# Substitutions in a minibinder against methylmalonyl-CoA epimerase

A histidine on a strand of the target, approached by a cluster of the binder's aromatic side chains, marked the centre of the site. The target was methylmalonyl-CoA epimerase from the Bacteroidota/Chlorobiota group, and the binder was a helical miniprotein of 81 residues. All structures and binding effects described here were computed, and none was measured.

Target sequence: MRLDHIGIAVADLKAADELIARLLGRAPYKQEVVAEQSVITSFFDAGAQDAKLELVAPEGARGPIQKYLDKRGPGIHHLAFEVDDIRAEMARLAADGFQLLQEEPSLGADNKLVCFLHPKSTGGVLVEICQTRKS

Starting binder sequence: SLTERTKRKYEREMKGLEKLLEMYEKKHEAAKAARSPKAAEYDREIAATLYIMFYLHILAAKTLKELREQEAAEQGRRRHQ

The two are predicted to dock like this:
Amino acid sequence: MRLDHIGIAVADLKAADELIARLLGRAPYKQEVVAEQSVITSFFDAGAQDAKLELVAPEGARGPIQKYLDKRGPGIHHLAFEVDDIRAEMARLAADGFQLLQEEPSLGADNKLVCFLHPKSTGGVLVEICQTRKS
Amino acid sequence: SLTERTKRKYEREMKGLEKLLEMYEKKHEAAKAARSPKAAEYDREIAATLYIMFYLHILAAKTLKELREQEAAEQGRRRHQ
């Protein structure tokens, strides 16, 4: 299991991009806009180990991202870990007392299968495990 | 299509989370009014549900965008054959 990315919720993506770029000493390497979903994401390399930072902002006043920001404010939202065998990891984590949100992996972004762990079982942080699919 | 099946899956999961959020919000308000110690428990459940809804939304957005791009690329190849 290795860290794949950290998701960060932000209200103002331009301001956050400028701040994080100053912090890291490098600009985001990609920005993606999904207009139908009112989501903008900036992607930063976090240095060694190729872990990424993903800054996520809403484009509208409604929806799950804005609801989250209204309740919790900006900050670290989730951690994602790459695993070699997601079904084996799901079985191991369930046996070790973690709460899986799914019985089966779901299709995710970046050619991945994903499964979430309930934040109550991980100390209050949303945790994803993911496996890159063989194409 | 894989895109349409995937979209429906995300929509079903989001509807379930919206119902769960609504339930915990009602319980939270009732527990607050009663000054019950369960109010803190329901507030934590609300926070957890919002975390999951936020991530599911961005996951759906990224996944569906990629699937639609794949479909557009496949249609472009067929037109050039």

The starting design, which was the first running best, engaged the target mainly through helix 2. Binder Y51, F54 and Y55 surrounded that histidine, target H77, while binder D43, E45 and K62 formed salt bridges with target K71, K120 and E54, respectively. Every substitution below was made in the binder.

## Design 1: F54A

F54A was predicted to be tolerated, and the starting design remained the running best. In helix 2, alanine kept the phenylalanine's contacts with target I65, Y68 and H77 but no longer reached A9 or V56. The ring's deeper reach apparently brought little net benefit.

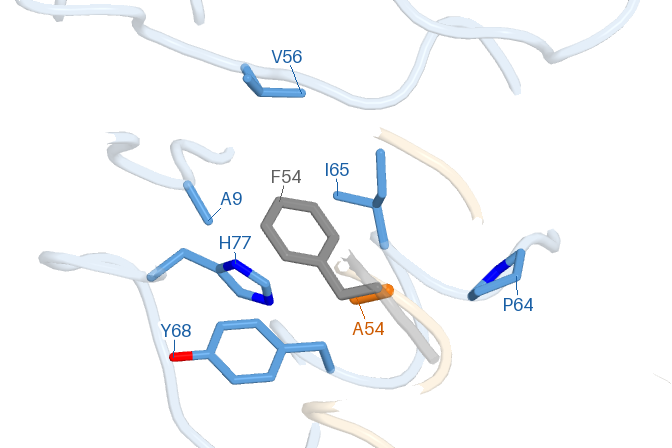
F54A, with the old side chain in gray, the new one in orange and target A9, V56, I65, Y68 and H77 in blue. The close-ups each come from a single predicted structure, whose polar contacts are dashed; some don't hold up in repeat predictions, and the text doesn't count them.

## Design 2: L50E+L59A

The predicted effect of L50E+L59A was neutral, and the pair was not kept. Glutamate at position 50 stayed against target K71 and added salt bridges to K71 and R72, while binder D43 lost its own bridge to that lysine. Further along helix 2, alanine gave up the leucine's contacts with target G108 and F116. Gains and losses may have cancelled.

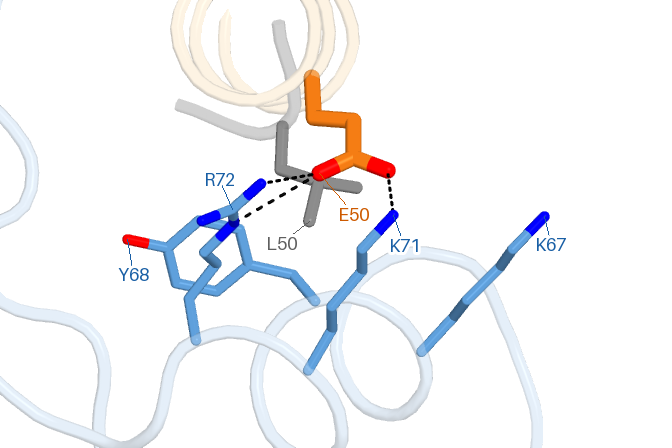
L50E beside target K67, Y68, K71 and R72.

## Design 3: F54Y

F54Y roughly matched the running best in silico and was set aside. Tyrosine preserved the ring's contacts and added a hydrogen bond to the backbone of target V56. Binder M14, A61 and K65 lost some packing, which may have offset the new bond.

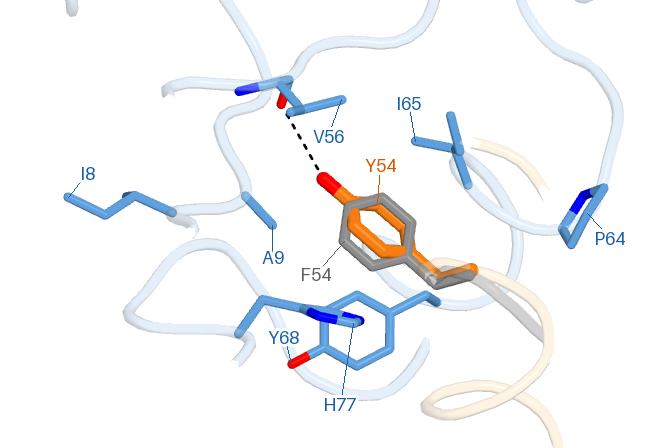
F54Y among target A9, V56, I65, Y68 and H77.

## Design 4: Y10T

Y10T was predicted to be tolerated, leaving the running best unchanged. The helix 1 tyrosine had formed a hydrogen bond with the backbone of target L107, whereas the shorter threonine made no lasting contact. That bond therefore appeared dispensable.

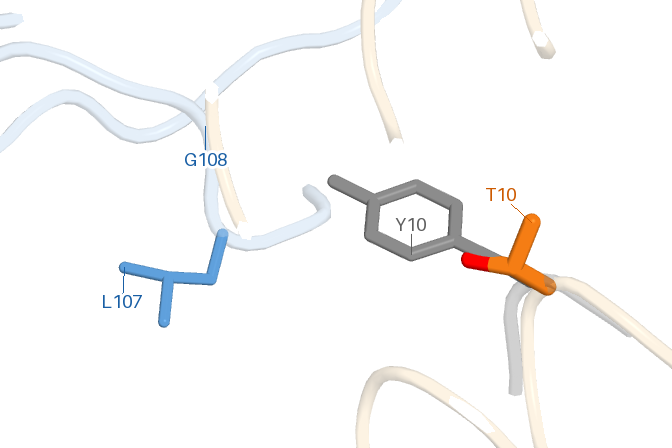
Y10T near target L107 and G108.

## Design 5: Y51T

Y51T outperformed the starting design in silico by a large margin and became the running best. Threonine retained the contacts with target Y68, H77, P119 and L126, along with the hydrogen bond from its own backbone to H77. Where tyrosine had only rested against target R72, threonine formed a hydrogen bond with it. A compact polar side chain probably suited this position because it could engage the arginine without crowding its neighbours.

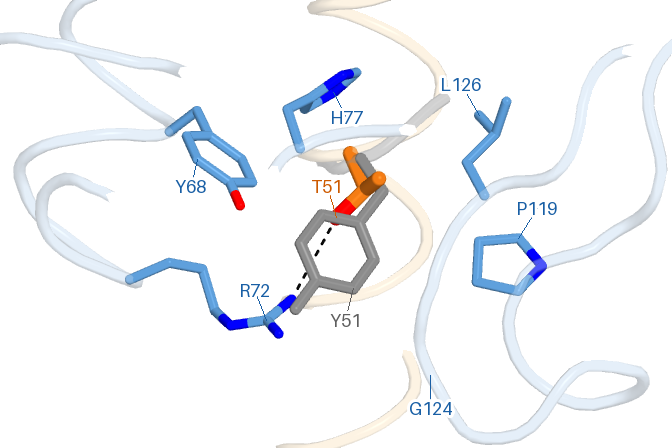
Y51T among target Y68, R72, H77, P119 and L126.

## Design 6: E66F

The predicted effect of E66F was positive, and it joined Y51T in the running best. The glutamate, late in helix 2, had formed a hydrogen bond with the backbone of target D110 but also lay near that residue's negative charge. Phenylalanine lost the bond and lay against target A109, D110 and N111. Relief of repulsion, broader packing or both could explain the gain in this background.

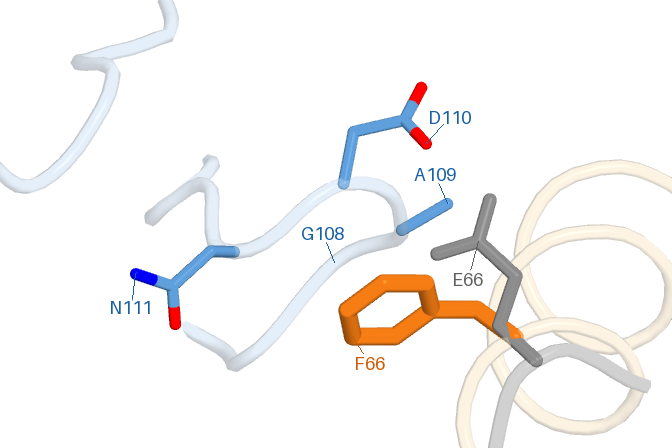
E66F beside target A109, D110 and N111.

## Design 7: Y55G

Y55G was predicted to be tolerated but did not displace the running best. The tyrosine had contacted target F116, L126 and E128, with a hydrogen bond to E128, while glycine only grazed target H77, F116 and L126. Contacts gained elsewhere, including binder L59 with target F116, may have compensated for the missing ring.

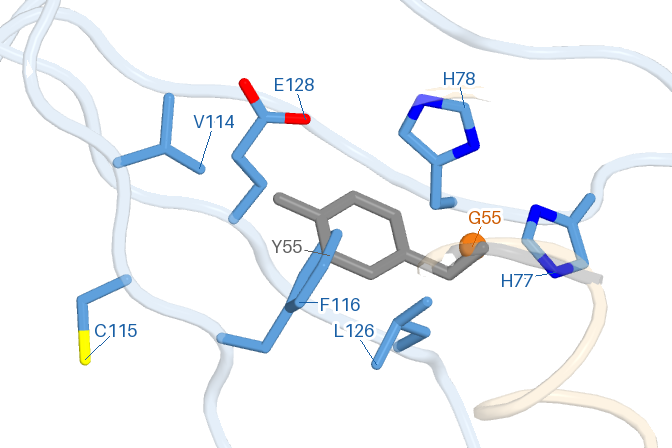
Y55G near target H77, F116, L126 and E128.

## Design 8: H57F

H57F was predicted to be strongly damaging and was discarded. The helix 2 histidine had sat against target Q37, P64 and I65 and formed a hydrogen bond with the Q37 backbone. Phenylalanine kept those neighbours and added target V39, but its ring could not supply the bond. The position seemed to need a polar group more than extra hydrophobic surface.

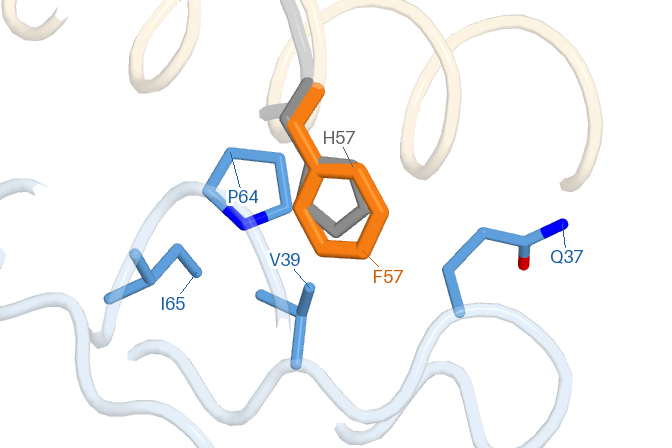
H57F among target Q37, V39, P64 and I65.

## Design 9: F54I+L64Y

F54I+L64Y fell far short of the running best in silico. Isoleucine lost contact with target A9 and V56, while tyrosine at position 64 settled against target Q37, which leucine had only brushed. Alanine at position 54 had shed the same contacts without penalty, so their loss did not explain the result. The branched shape of isoleucine or the bulk of tyrosine may have been responsible, but neither was tested alone.

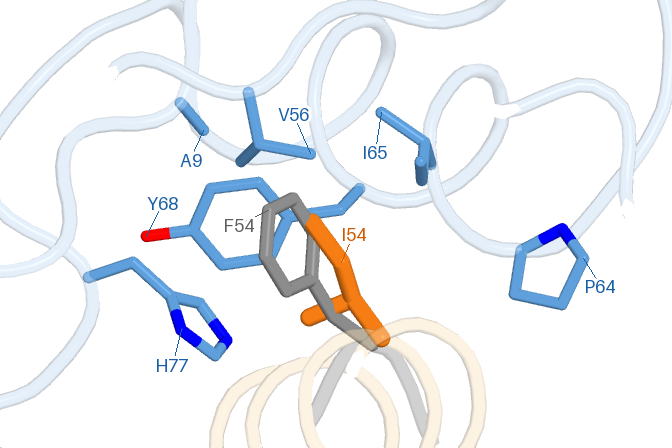
F54I among target A9, V56, I65, Y68 and H77.

## Design 10: D43H

For D43H, the predicted effect was strongly negative, and the running best stood. The aspartate had formed a salt bridge with target K71, which a mostly neutral histidine would be unlikely to replace. The variant could not be placed reliably on the target, so its contacts were unknown and this explanation remained tentative.

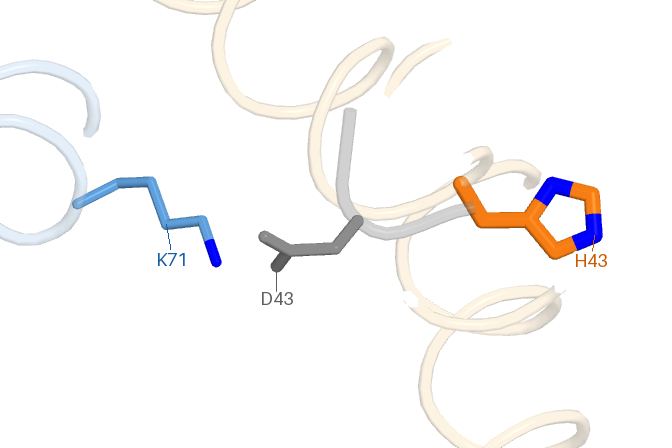
D43H near target K71, with the variant overlaid on the earlier design's pose.

## Design 11: A61G+L67V

A61G+L67V markedly underperformed in silico and was dropped. Alanine had fitted against target V34, Q37 and V39, whereas glycine made only faint contact with V34 and Q37. Valine likewise retained little of the leucine's contact with target L107. Both substitutions thinned the packing and introduced residues less favorable to a helix, so either could have contributed.

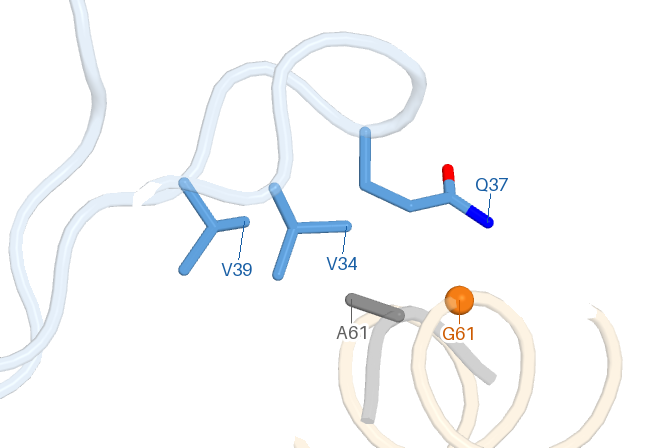
A61G beside target V34, Q37 and V39.

## Design 12: A61G+F66I

A61G+F66I was predicted to be highly damaging and was not retained. Glycine again withdrew from target V34, Q37 and V39. Isoleucine only skimmed target D110, where phenylalanine had covered A109 through N111. A second large loss involving A61G cast suspicion on the glycine, although neither design isolated it.

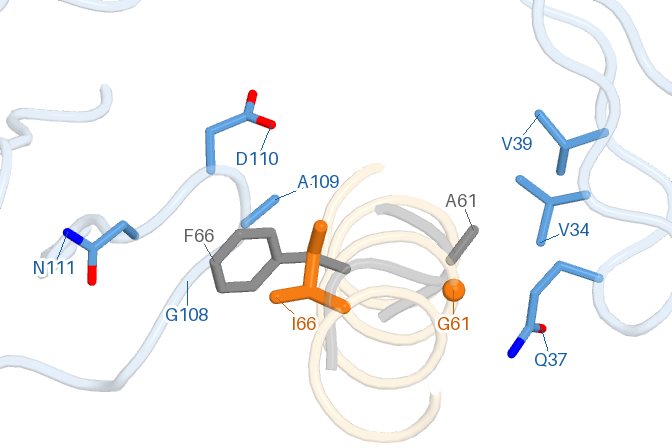
A61G and F66I with target V34, Q37, V39, A109, D110 and N111.

## Design 13: K7H+D43Q

K7H+D43Q had a large negative predicted effect, and the running best was unchanged. In helix 1, histidine traded the lysine's salt bridge with target E36 for a marginal contact with Q37. Glutamine at position 43 lost the bridge to target K71 and found no stable partner. Together with D43H, this suggested a need for negative charge near K71, although the share due to K7H was unresolved.

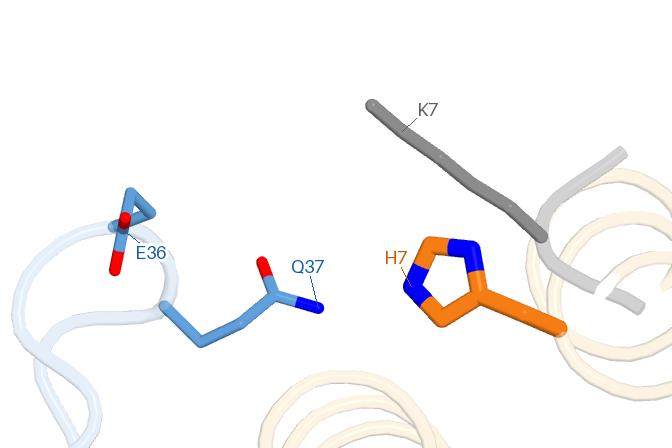
K7H near target E36 and Q37.

## Design 14: L59I+K65E

L59I+K65E underperformed the running best by a wide margin in silico. Isoleucine shifted the contact at position 59 from target V114 to F116. The lysine had lain against target E32, whereas glutamate scarcely reached V34. Placing an acid near E32 was plausibly unfavorable, but its effect could not be separated from that of the branched isoleucine.

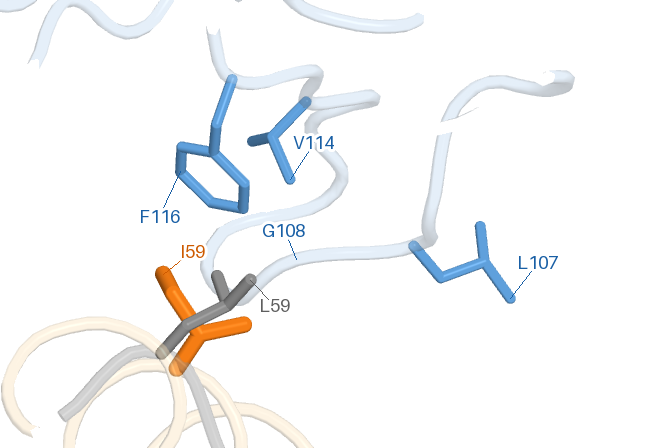
L59I among target L107, G108, V114 and F116.

## Design 15: F54A+Y55G

F54A+Y55G was predicted to be advantageous and was carried forward with Y51T and E66F. Alanine kept target I65, Y68 and H77 but released A9 and V56, and glycine gave up most of the tyrosine's packing and its bond to target E128. Binder K9 and Y10 gained hydrogen bonds to target S106 and the L107 backbone, respectively.

Each substitution had been neutral alone, although F54A was tested in the starting design. Removing both rings may have let the binder settle differently and bring helix 1 into play.

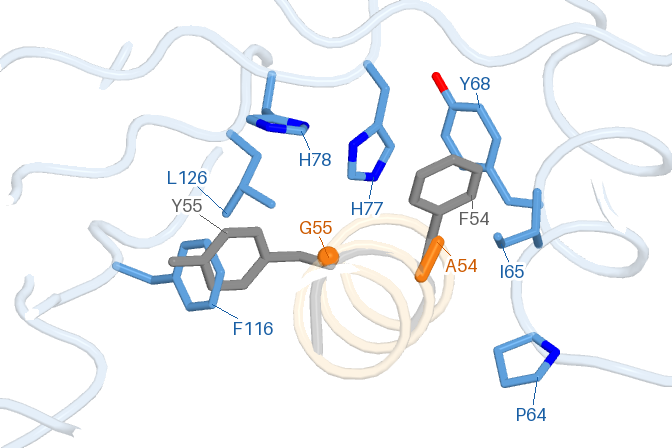
F54A+Y55G among target I65, Y68, H77, F116 and L126.

## Design 16: T51H

T51H performed on a par with the new running best in silico and was not adopted. Histidine preserved the threonine's hydrogen bonds with target R72 and H77 and added one to the H77 backbone. Both residues bonded to R72, as the original tyrosine had not, which supported a role for that interaction.

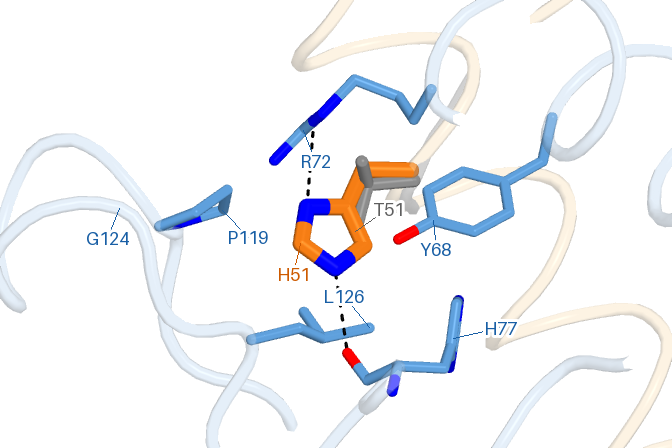
T51H among target Y68, R72, H77 and L126.

## Design 17: P37A+F66E

The predicted effect of P37A+F66E was neutral, so the running best stood. Neither proline nor alanine at position 37 made a persistent target contact. Glutamate restored both the backbone hydrogen bond and the charge conflict with target D110. The earlier advantage of phenylalanine may have depended on the background, or P37A may have masked its loss.

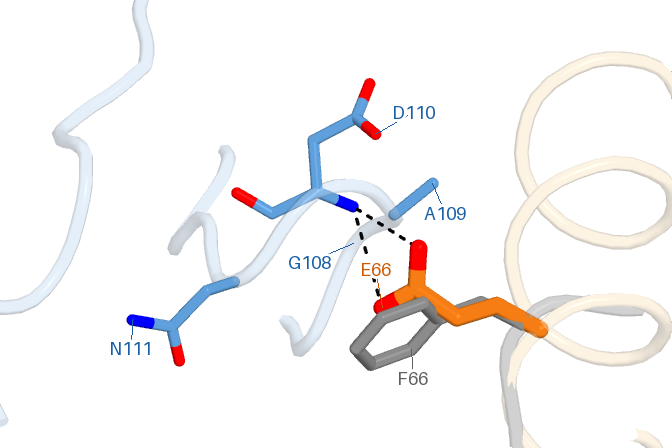
F66E beside target A109, D110 and N111.

## Design 18: I52V

I52V was predicted to be tolerated and was not carried forward. The shorter helix 2 side chain still contacted target L101 and P119 but no longer reached H118. A smaller hydrophobic residue seemed sufficient against these loops.

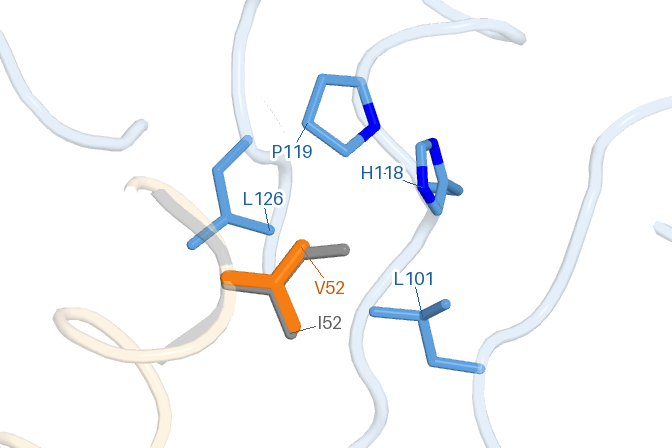
I52V near target L101, H118 and P119.

## Design 19: E45R

E45R made no appreciable difference in silico, and the running best was retained. Arginine replaced a salt bridge to target K120 with a pairing of like charges. The contacts did not explain this tolerance, although long, flexible side chains can often move apart in solvent.

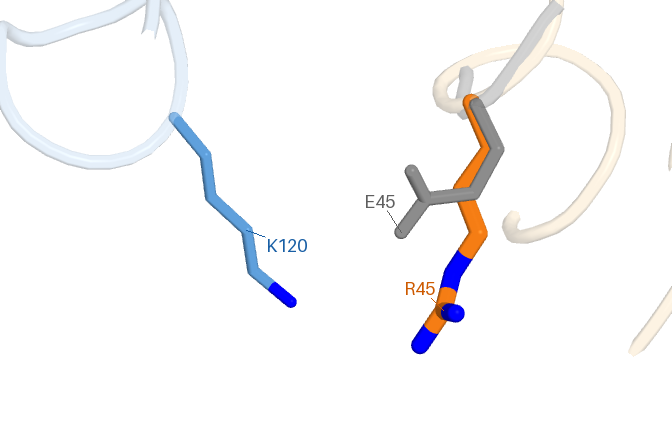
E45R near target K120.

## The final design and what the target favored

The best design overall was design 15, which carried Y51T+F54A+Y55G+E66F. It far outperformed the starting design in silico, and its interface was predicted with confidence.

Final binder sequence: SLTERTKRKYEREMKGLEKLLEMYEKKHEAAKAARSPKAAEYDREIAATLTIMAGLHILAAKTLKFLREQEAAEQGRRRHQ

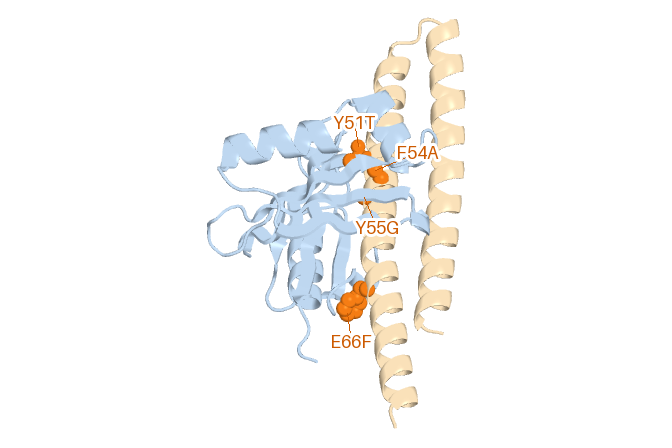
The final complex, with the target in pale blue, the binder in pale orange and the side chains that differ from the start as orange spheres.

The predictions favored an interface carried by helix 2, with little bulk facing target H77. Binder position 51 did best with threonine or histidine, each able to form a hydrogen bond with target R72, and positions 54 and 55 did best when both were small. The clearest single-residue preferences also included aspartate at 43, opposite target K71, and histidine at 57, bonded to the backbone of target Q37. Phenylalanine at 66 was preferred to glutamate beside target D110, though not in every comparison.

On the less direct evidence of paired substitutions, the predictions favored keeping binder K7 and K65 near target E36 and E32, alanine at 61, and leucine at 59, 64 and 67. Positions 10, 45 and 52 accepted the changes tried. The changes to avoid were those that removed the acid at 43 or the polar ring at 57, and probably those that placed glycine at 61 or an acid at 65. Added contacts alone were a poor guide to predicted binding on this target.